Client: The target is an Imm21 family immunity protein from Parabacteroides: MELEWLQTDGSPIVIIPQKYVYIWDGIENDYQYAYDASFDKYISKIEVKNHNVLVLGDESMMTTLYRFGIYNCIVRWRFAPSKKDIENTLLTLNINDIPIIEELNIQMPPDELLMFDSLEKFSNDLQHLEIHNNVLIHKIITRKYCSKNKEMSLIIHQLSE

The starting minibinder is: MKERKRTIAFESREDLVAFVREFIEEFRKRRKEKTSPPPSSSAKLRLWQKGKLFYLDIVEREE

Predicted starting complex, target first:
Amino acid sequence: MELEWLQTDGSPIVIIPQKYVYIWDGIENDYQYAYDASFDKYISKIEVKNHNVLVLGDESMMTTLYRFGIYNCIVRWRFAPSKKDIENTLLTLNINDIPIIEELNIQMPPDELLMFDSLEKFSNDLQHLEIHNNVLIHKIITRKYCSKNKEMSLIIHQLSE
Amino acid sequence: MKERKRTIAFESREDLVAFVREFIEEFRKRRKEKTSPPPSSSAKLRLWQKGKLFYLDIVEREE
Repeated sequence: MELEWLQTDGSPIVIIPQKYVYIWDGIENDYQYAYDASFDKYISKIEVKNHNVLVLGDESMMTTLYRFGIYNCIVRWRFAPSKKDIENTLLTLNINDIPIIEELNIQMPPDELLMFDSLEKFSNDLQHLEIHNNVLIHKIITRKYCSKNKEMSLIIHQLSE
Repeated sequence: MKERKRTIAFESREDLVAFVREFIEEFRKRRKEKTSPPPSSSAKLRLWQKGKLFYLDIVEREE
């Protein structure tokens, strides 16, 4: 298994439905709101022009997508020996066994959700990840995985109806 | 780990934005040559305003 990882230069990642991704003007107008929202929680919401925008908070982390059964999840790399070790570990995890550390109430529409660097205005040429979402999301459950040998730790955001 | 902090003042938001675009382009070029997952360097940027001036705080970290 080989996952695609998104990396920024230190700026937060934002997640915006494709239908209104055009509202985000990056460094020109909106970036500072993502920066401000990034300190309190692993994932936060902000409102831009009456639309919800998700902000991945805390430190900048390499980020990928992984599906645990029916759940679309965002997986963030806190530390690990290698990308391959993470990918192998994800194959063995039961999402329900991983401790919950945060919950966020949010409404995100059924749409492609675009993940990209908050400094940028979205374009198809910009490096990004796409979450193929066909449901109304009402909650995001954040879980923190720590391996028994303490060599790996991941933050996992579970998108929930 | 090395951490470098600086603050730059600009008379307009447009000048600040232009500086940030140039800074990020140069930073990305340097990182591509040295990057391993997770990257060993990062730049956190804070934009804020006080009075008539616009400020940019830059915190760079290297391994």

Consultant: All structures and outcomes here are computed predictions, with no experimental check.

Client: Does L47N make this binder stickier to the target?

Consultant: No, it is predicted to be far less sticky. L47, on the binder's second strand, rests against target I27 and Y31, and with asparagine no reliable binding arrangement emerges. A polar amide probably suits that greasy patch poorly. The starting design remains the parent sequence, the best so far.

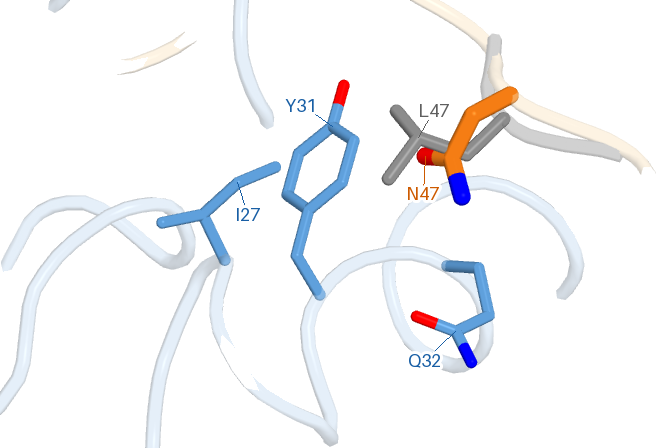
L47N overlaid on the parent's pose near target I27, Y31 and Q32, with the old side chain gray, the new orange and target residues blue. The close-ups each come from a single predicted structure, whose polar contacts are dashed; the text goes by what most predictions agree on, which may be fewer bonds.

Client: What is the expected affinity change for R13S+L45S?

Consultant: A large expected decrease, with no dependable pose. In the parent, R13 on the first helix hydrogen-bonds to target Q32 and the E28 backbone, while L45 on the second strand lies against target Y31 and bonds to it through its own backbone. Serine offers less reach and less hydrophobic surface, but either replacement could be responsible.

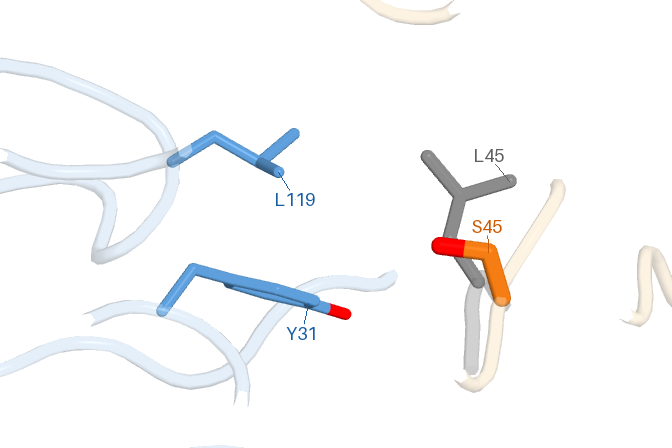
L45S overlaid on the parent's pose, with target Y31 and L119.

Client: Does binding rise after R13H alone?

Consultant: No, predicted binding stays flat. Histidine keeps the hydrogen bond to the target's E28 backbone and loses the one to Q32, which suggests the latter is dispensable. The parent stays.

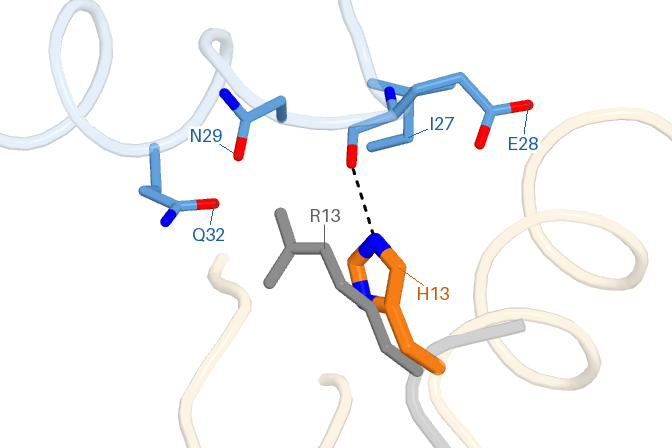
R13H beside target I27, E28, N29 and Q32.

Client: How would you categorise L45P?

Consultant: Affinity-reducing, by prediction. Proline keeps the backbone bond to target Y31, but its ring sits against G10 and S11 instead. The binder's helix gains contacts with target I27, L119 and D9, yet its R28 loses salt bridges to D9 and D117. Proline fits strands poorly and may shift how the binder sits.

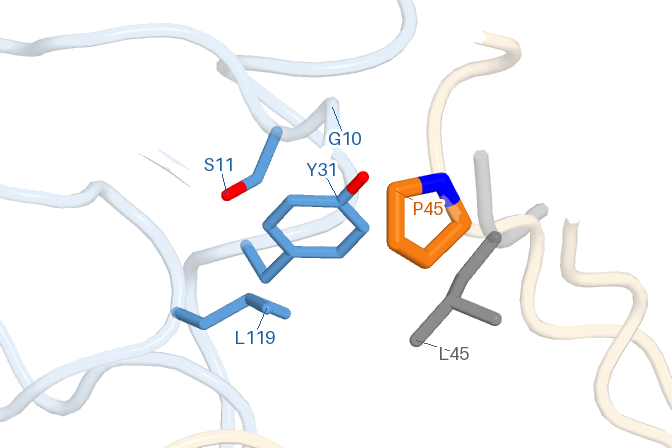
L45P with target G10, S11, Y31 and L119.

Client: Is R28H+S42G worse at binding than the parent sequence?

Consultant: Yes, it is predicted to be much worse, and its placement is uncertain. The helix's R28 forms salt bridges with target D9, D117 and E120, whereas S42 on the second strand only grazes D9 and G10. Shorter, mostly uncharged histidine seems a poor match for that acidic cluster, though glycine could also loosen the strand.

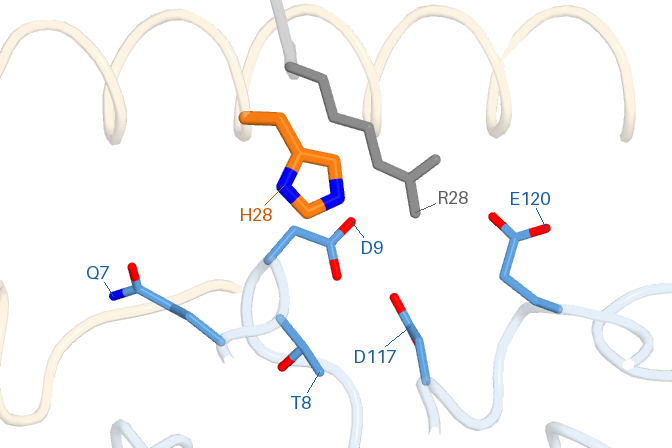
R28H with target Q7, T8, D9, D117 and E120.

Client: Does F27Y+R46V improve binding?

Consultant: No, it makes predicted binding far worse, leaving no trustworthy pose. The helix's F27 lies against target D9, and the strand's R46 against target Y35. The added hydroxyl may crowd the first contact, or valine may be too short for the second; this design cannot separate them.

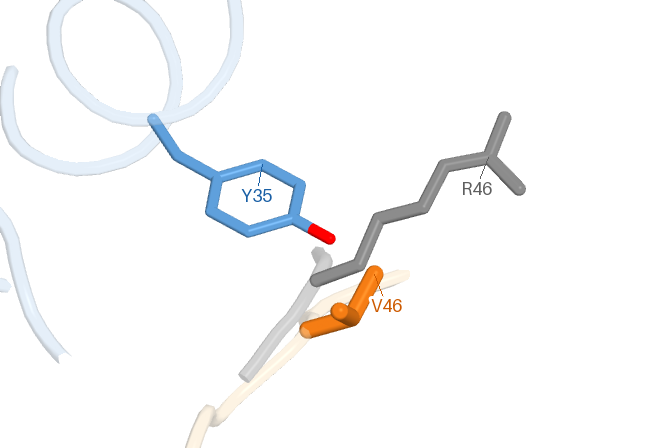
R46V beside target Y35.

Client: Does R21Y make the binder stickier?

Consultant: No, it is modelled as about equally sticky. This helix position trades a salt bridge with target E28 for a hydrogen bond to it and packing against I27. Elsewhere, binder S36 replaces P38 against target W77, and binder R28 loses target D117. Gains and losses appear to cancel, so the parent stays.

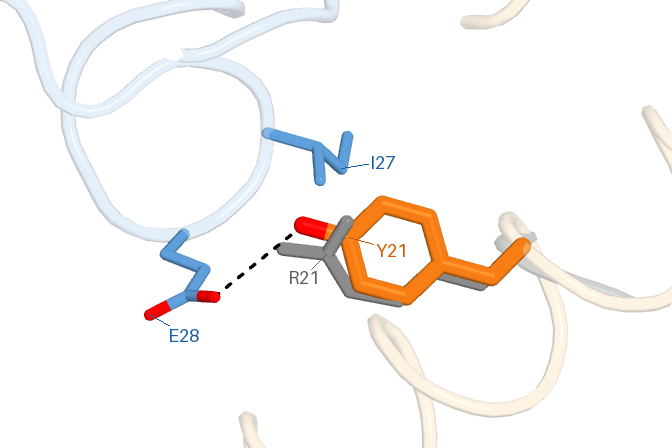
R21Y with target I27 and E28.

Client: What affinity change is expected for R13L?

Consultant: A predicted decrease. Leucine's side chain cannot make arginine's hydrogen bonds and merely brushes target E28. Binder R21 gains a salt bridge to target E120, while R28 loses its bridge to D117.

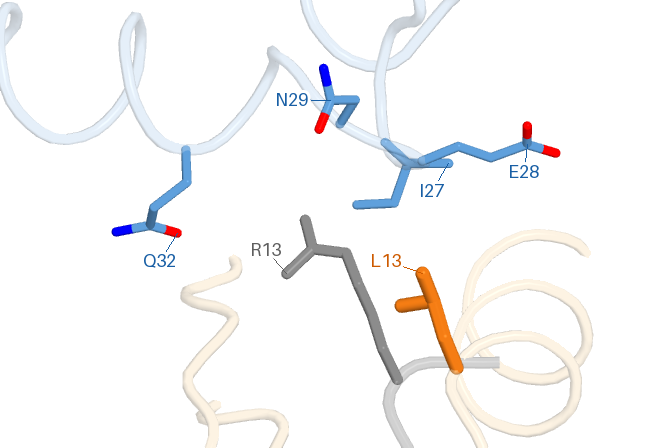
R13L near target I27, E28, N29 and Q32.

Client: Does binding rise after R13V?

Consultant: No, computed binding falls. Valine makes no lasting contact with the target, and binder P38 slips off target W77. With histidine tolerated but leucine and valine unfavorable, position 13 seems to need a side chain that can hydrogen-bond to the target backbone.

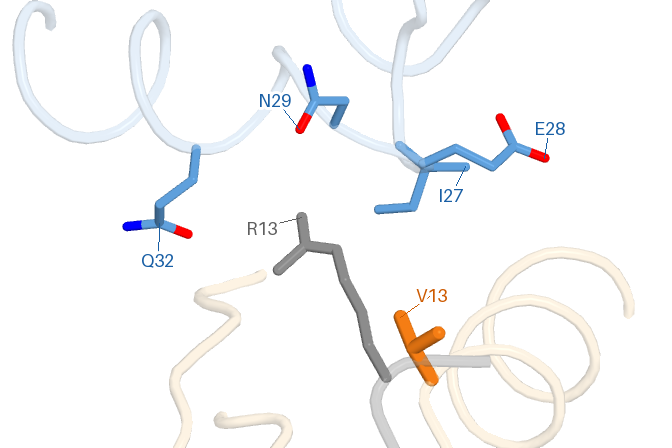
R13V with target I27, E28, N29 and Q32.

Client: Which category does L45I fall into?

Consultant: It is predicted to be affinity-reducing. Isoleucine keeps both the backbone bond and the packing with target Y31 and adds L119, although binder P38 loses target W77. The local contacts don't explain the decline; branching near the backbone may matter.

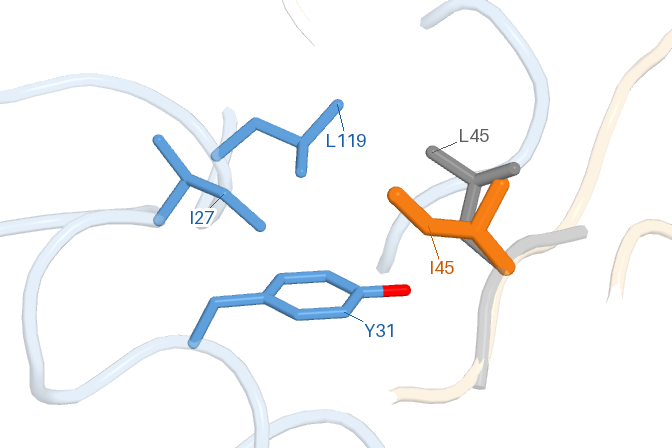
L45I with target I27, Y31 and L119.

Client: Is P39N worse at binding than the parent sequence?

Consultant: No, it is predicted to be better. In the binder's loop, proline simply leans on target Q7 and M62. Asparagine instead hydrogen-bonds to the backbone of target M62, W77 and R78, and binder R13 gains a bond to the target's I27 backbone. The amide can both donate and accept hydrogen bonds, which plausibly anchors the loop. This design becomes the parent sequence.

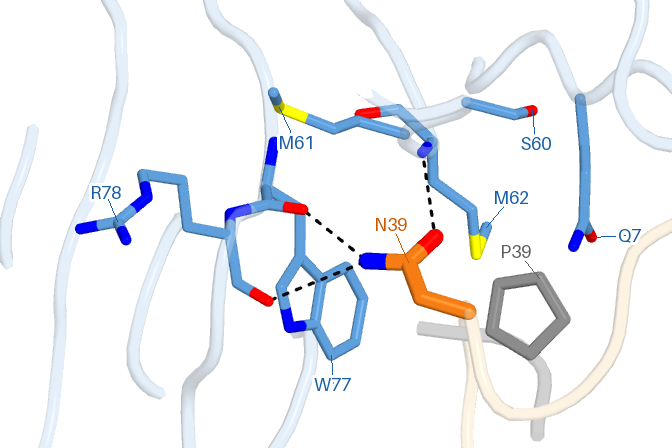
P39N, with the old binder overlaid on the new pose, among target Q7, S60, M61, M62, W77 and R78.

Client: Does N39I+R46I improve binding?

Consultant: No, predicted binding gets much worse. I39 loses the loop's hydrogen bonds and finds no stable contact, while I46 still touches target Y35 as arginine does. That points toward position 39, although the replacement at 46 may contribute.

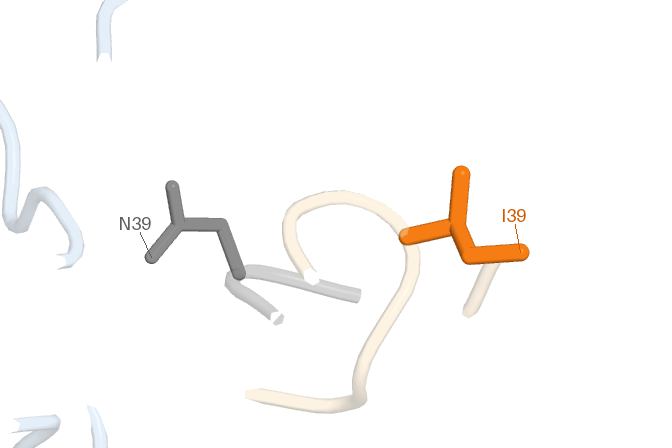
N39I, with the old binder overlaid on the new pose and no target residue near enough to draw.

Client: Is the binder stickier with I24Y+R46W?

Consultant: No, far less sticky in the prediction. Y24 on the helix retains isoleucine's contacts with target D9 and L119, and W46 stays against Y35. Binder K44 also reaches target Y35, while L45 stops packing against Y31. The larger rings may disturb the fit, but the contacts say little about so big a drop.

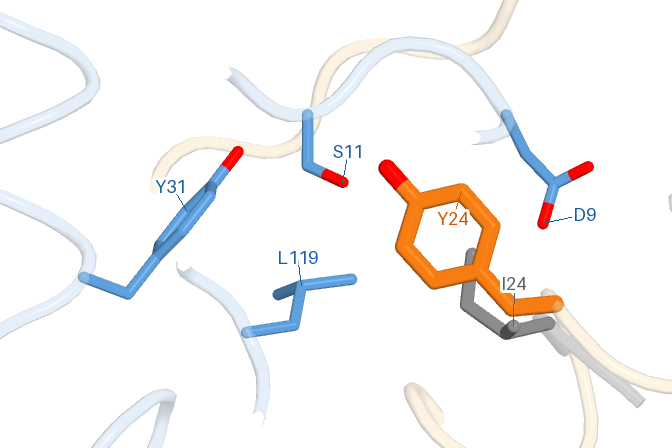
I24Y with target D9, S11, Y31 and L119.

Client: What is the expected affinity change for N39G+L45P?

Consultant: A large predicted decrease. Glycine gives up the loop's hydrogen bonds and just skims target Q7. P45 holds on to target Y31 but loses L119. Binder K44 gains target G10, P12 and Y35, while I24 leaves D9. Proline alone is already unfavorable in the starting design, so both replacements may hurt.

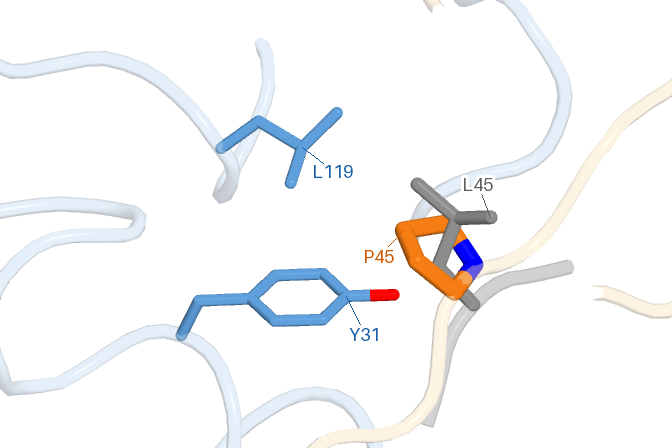
L45P beside target Y31 and L119.

Client: With N39 in place, does binding rise after R13H?

Consultant: No, it is again predicted to stay flat. Histidine keeps the bond to the target's E28 backbone and drops those to Q32 and the I27 backbone. A link to this stretch of backbone appears sufficient. The parent is unchanged.

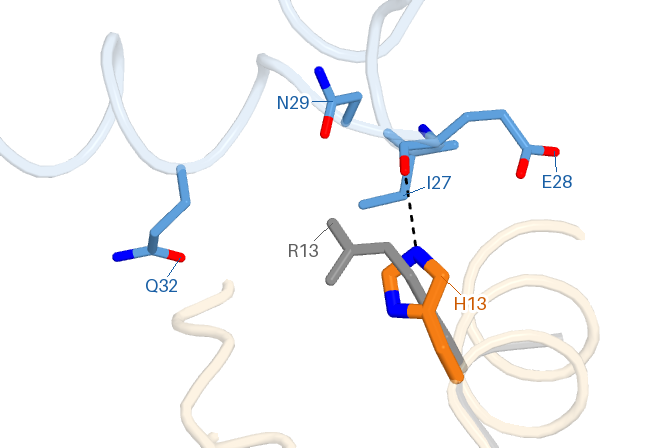
R13H in the N39 background, with target I27, E28, N29 and Q32.

Client: How would you categorise R13H+I24L?

Consultant: Affinity-enhancing, as modelled. H13 now bonds only to the target's I27 backbone, and L24 keeps target D9 but leaves L119. Binder V17 and R21 lose target E28, and L45 no longer packs against Y31. These losses don't explain a gain. Since R13H alone is neutral, I24L probably supplies the benefit, by itself or together with histidine, perhaps because leucine suits a helix better than isoleucine. Both replacements enter the parent sequence.

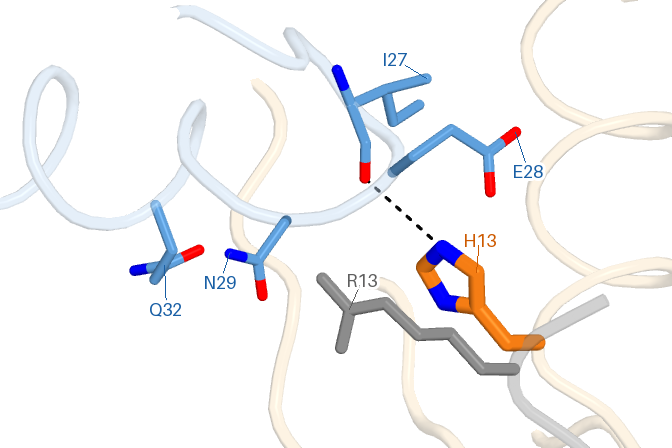
R13H in the R13H+I24L design, with target I27, E28, N29 and Q32.

Client: Is A43F worse at binding than the parent sequence?

Consultant: Yes, far worse by prediction. Position 43, on the second strand, keeps its backbone-to-backbone bond with target D9, and the ring adds packing against D9 and L119. However, binder L24 moves from target D9 to L119, R21 switches from target E120 to E28, V17 regains E28, and H13 loses the I27 backbone. The bulky ring probably nudges the helix out of place.

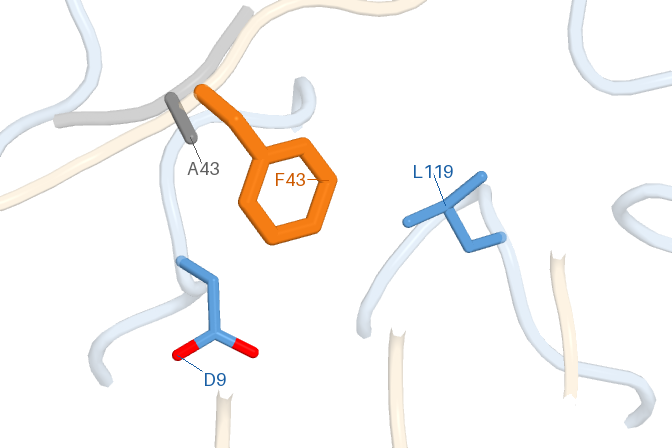
A43F with target D9 and L119.

Client: Which design is best overall?

Consultant: The one carrying R13H+I24L+P39N, which has a confidently modelled interface and is predicted to bind far better than the start: MKERKRTIAFESHEDLVAFVREFLEEFRKRRKEKTSPPNSSSAKLRLWQKGKLFYLDIVEREE

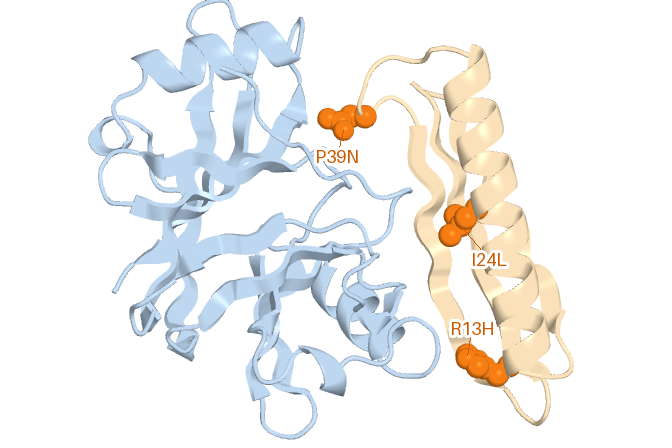
The final complex, with the target pale blue, the binder pale orange and the side chains that differ from the start as orange spheres.

Client: What does this target want from a binder?

Consultant: The predictions favor a binder that surrounds target D9, with L24 and F27 packed against it, R28 and R31 supplying positive charge, and a small A43 pairing with its backbone. They favor hydrophobic V17, V20 and L47 against target I27, with L47 also meeting Y31. Target backbone calls for polar partners: asparagine at binder position 39 for M62 and W77, and histidine or arginine at 13 for the I27–E28 stretch. Leucine is preferred at 45, whose backbone bonds to target Y31. Binder R46 against target Y35 is safest kept, though it is only ever replaced alongside another residue. Position 21 tolerates arginine or tyrosine.

The predictions argue against asparagine at 47, leucine or valine at 13, proline or isoleucine at 45 and a bulky ring at 43. Designs that give up N39 or R28 also fare poorly, each with a second replacement present. Extra contacts alone are no guarantee of better predicted binding.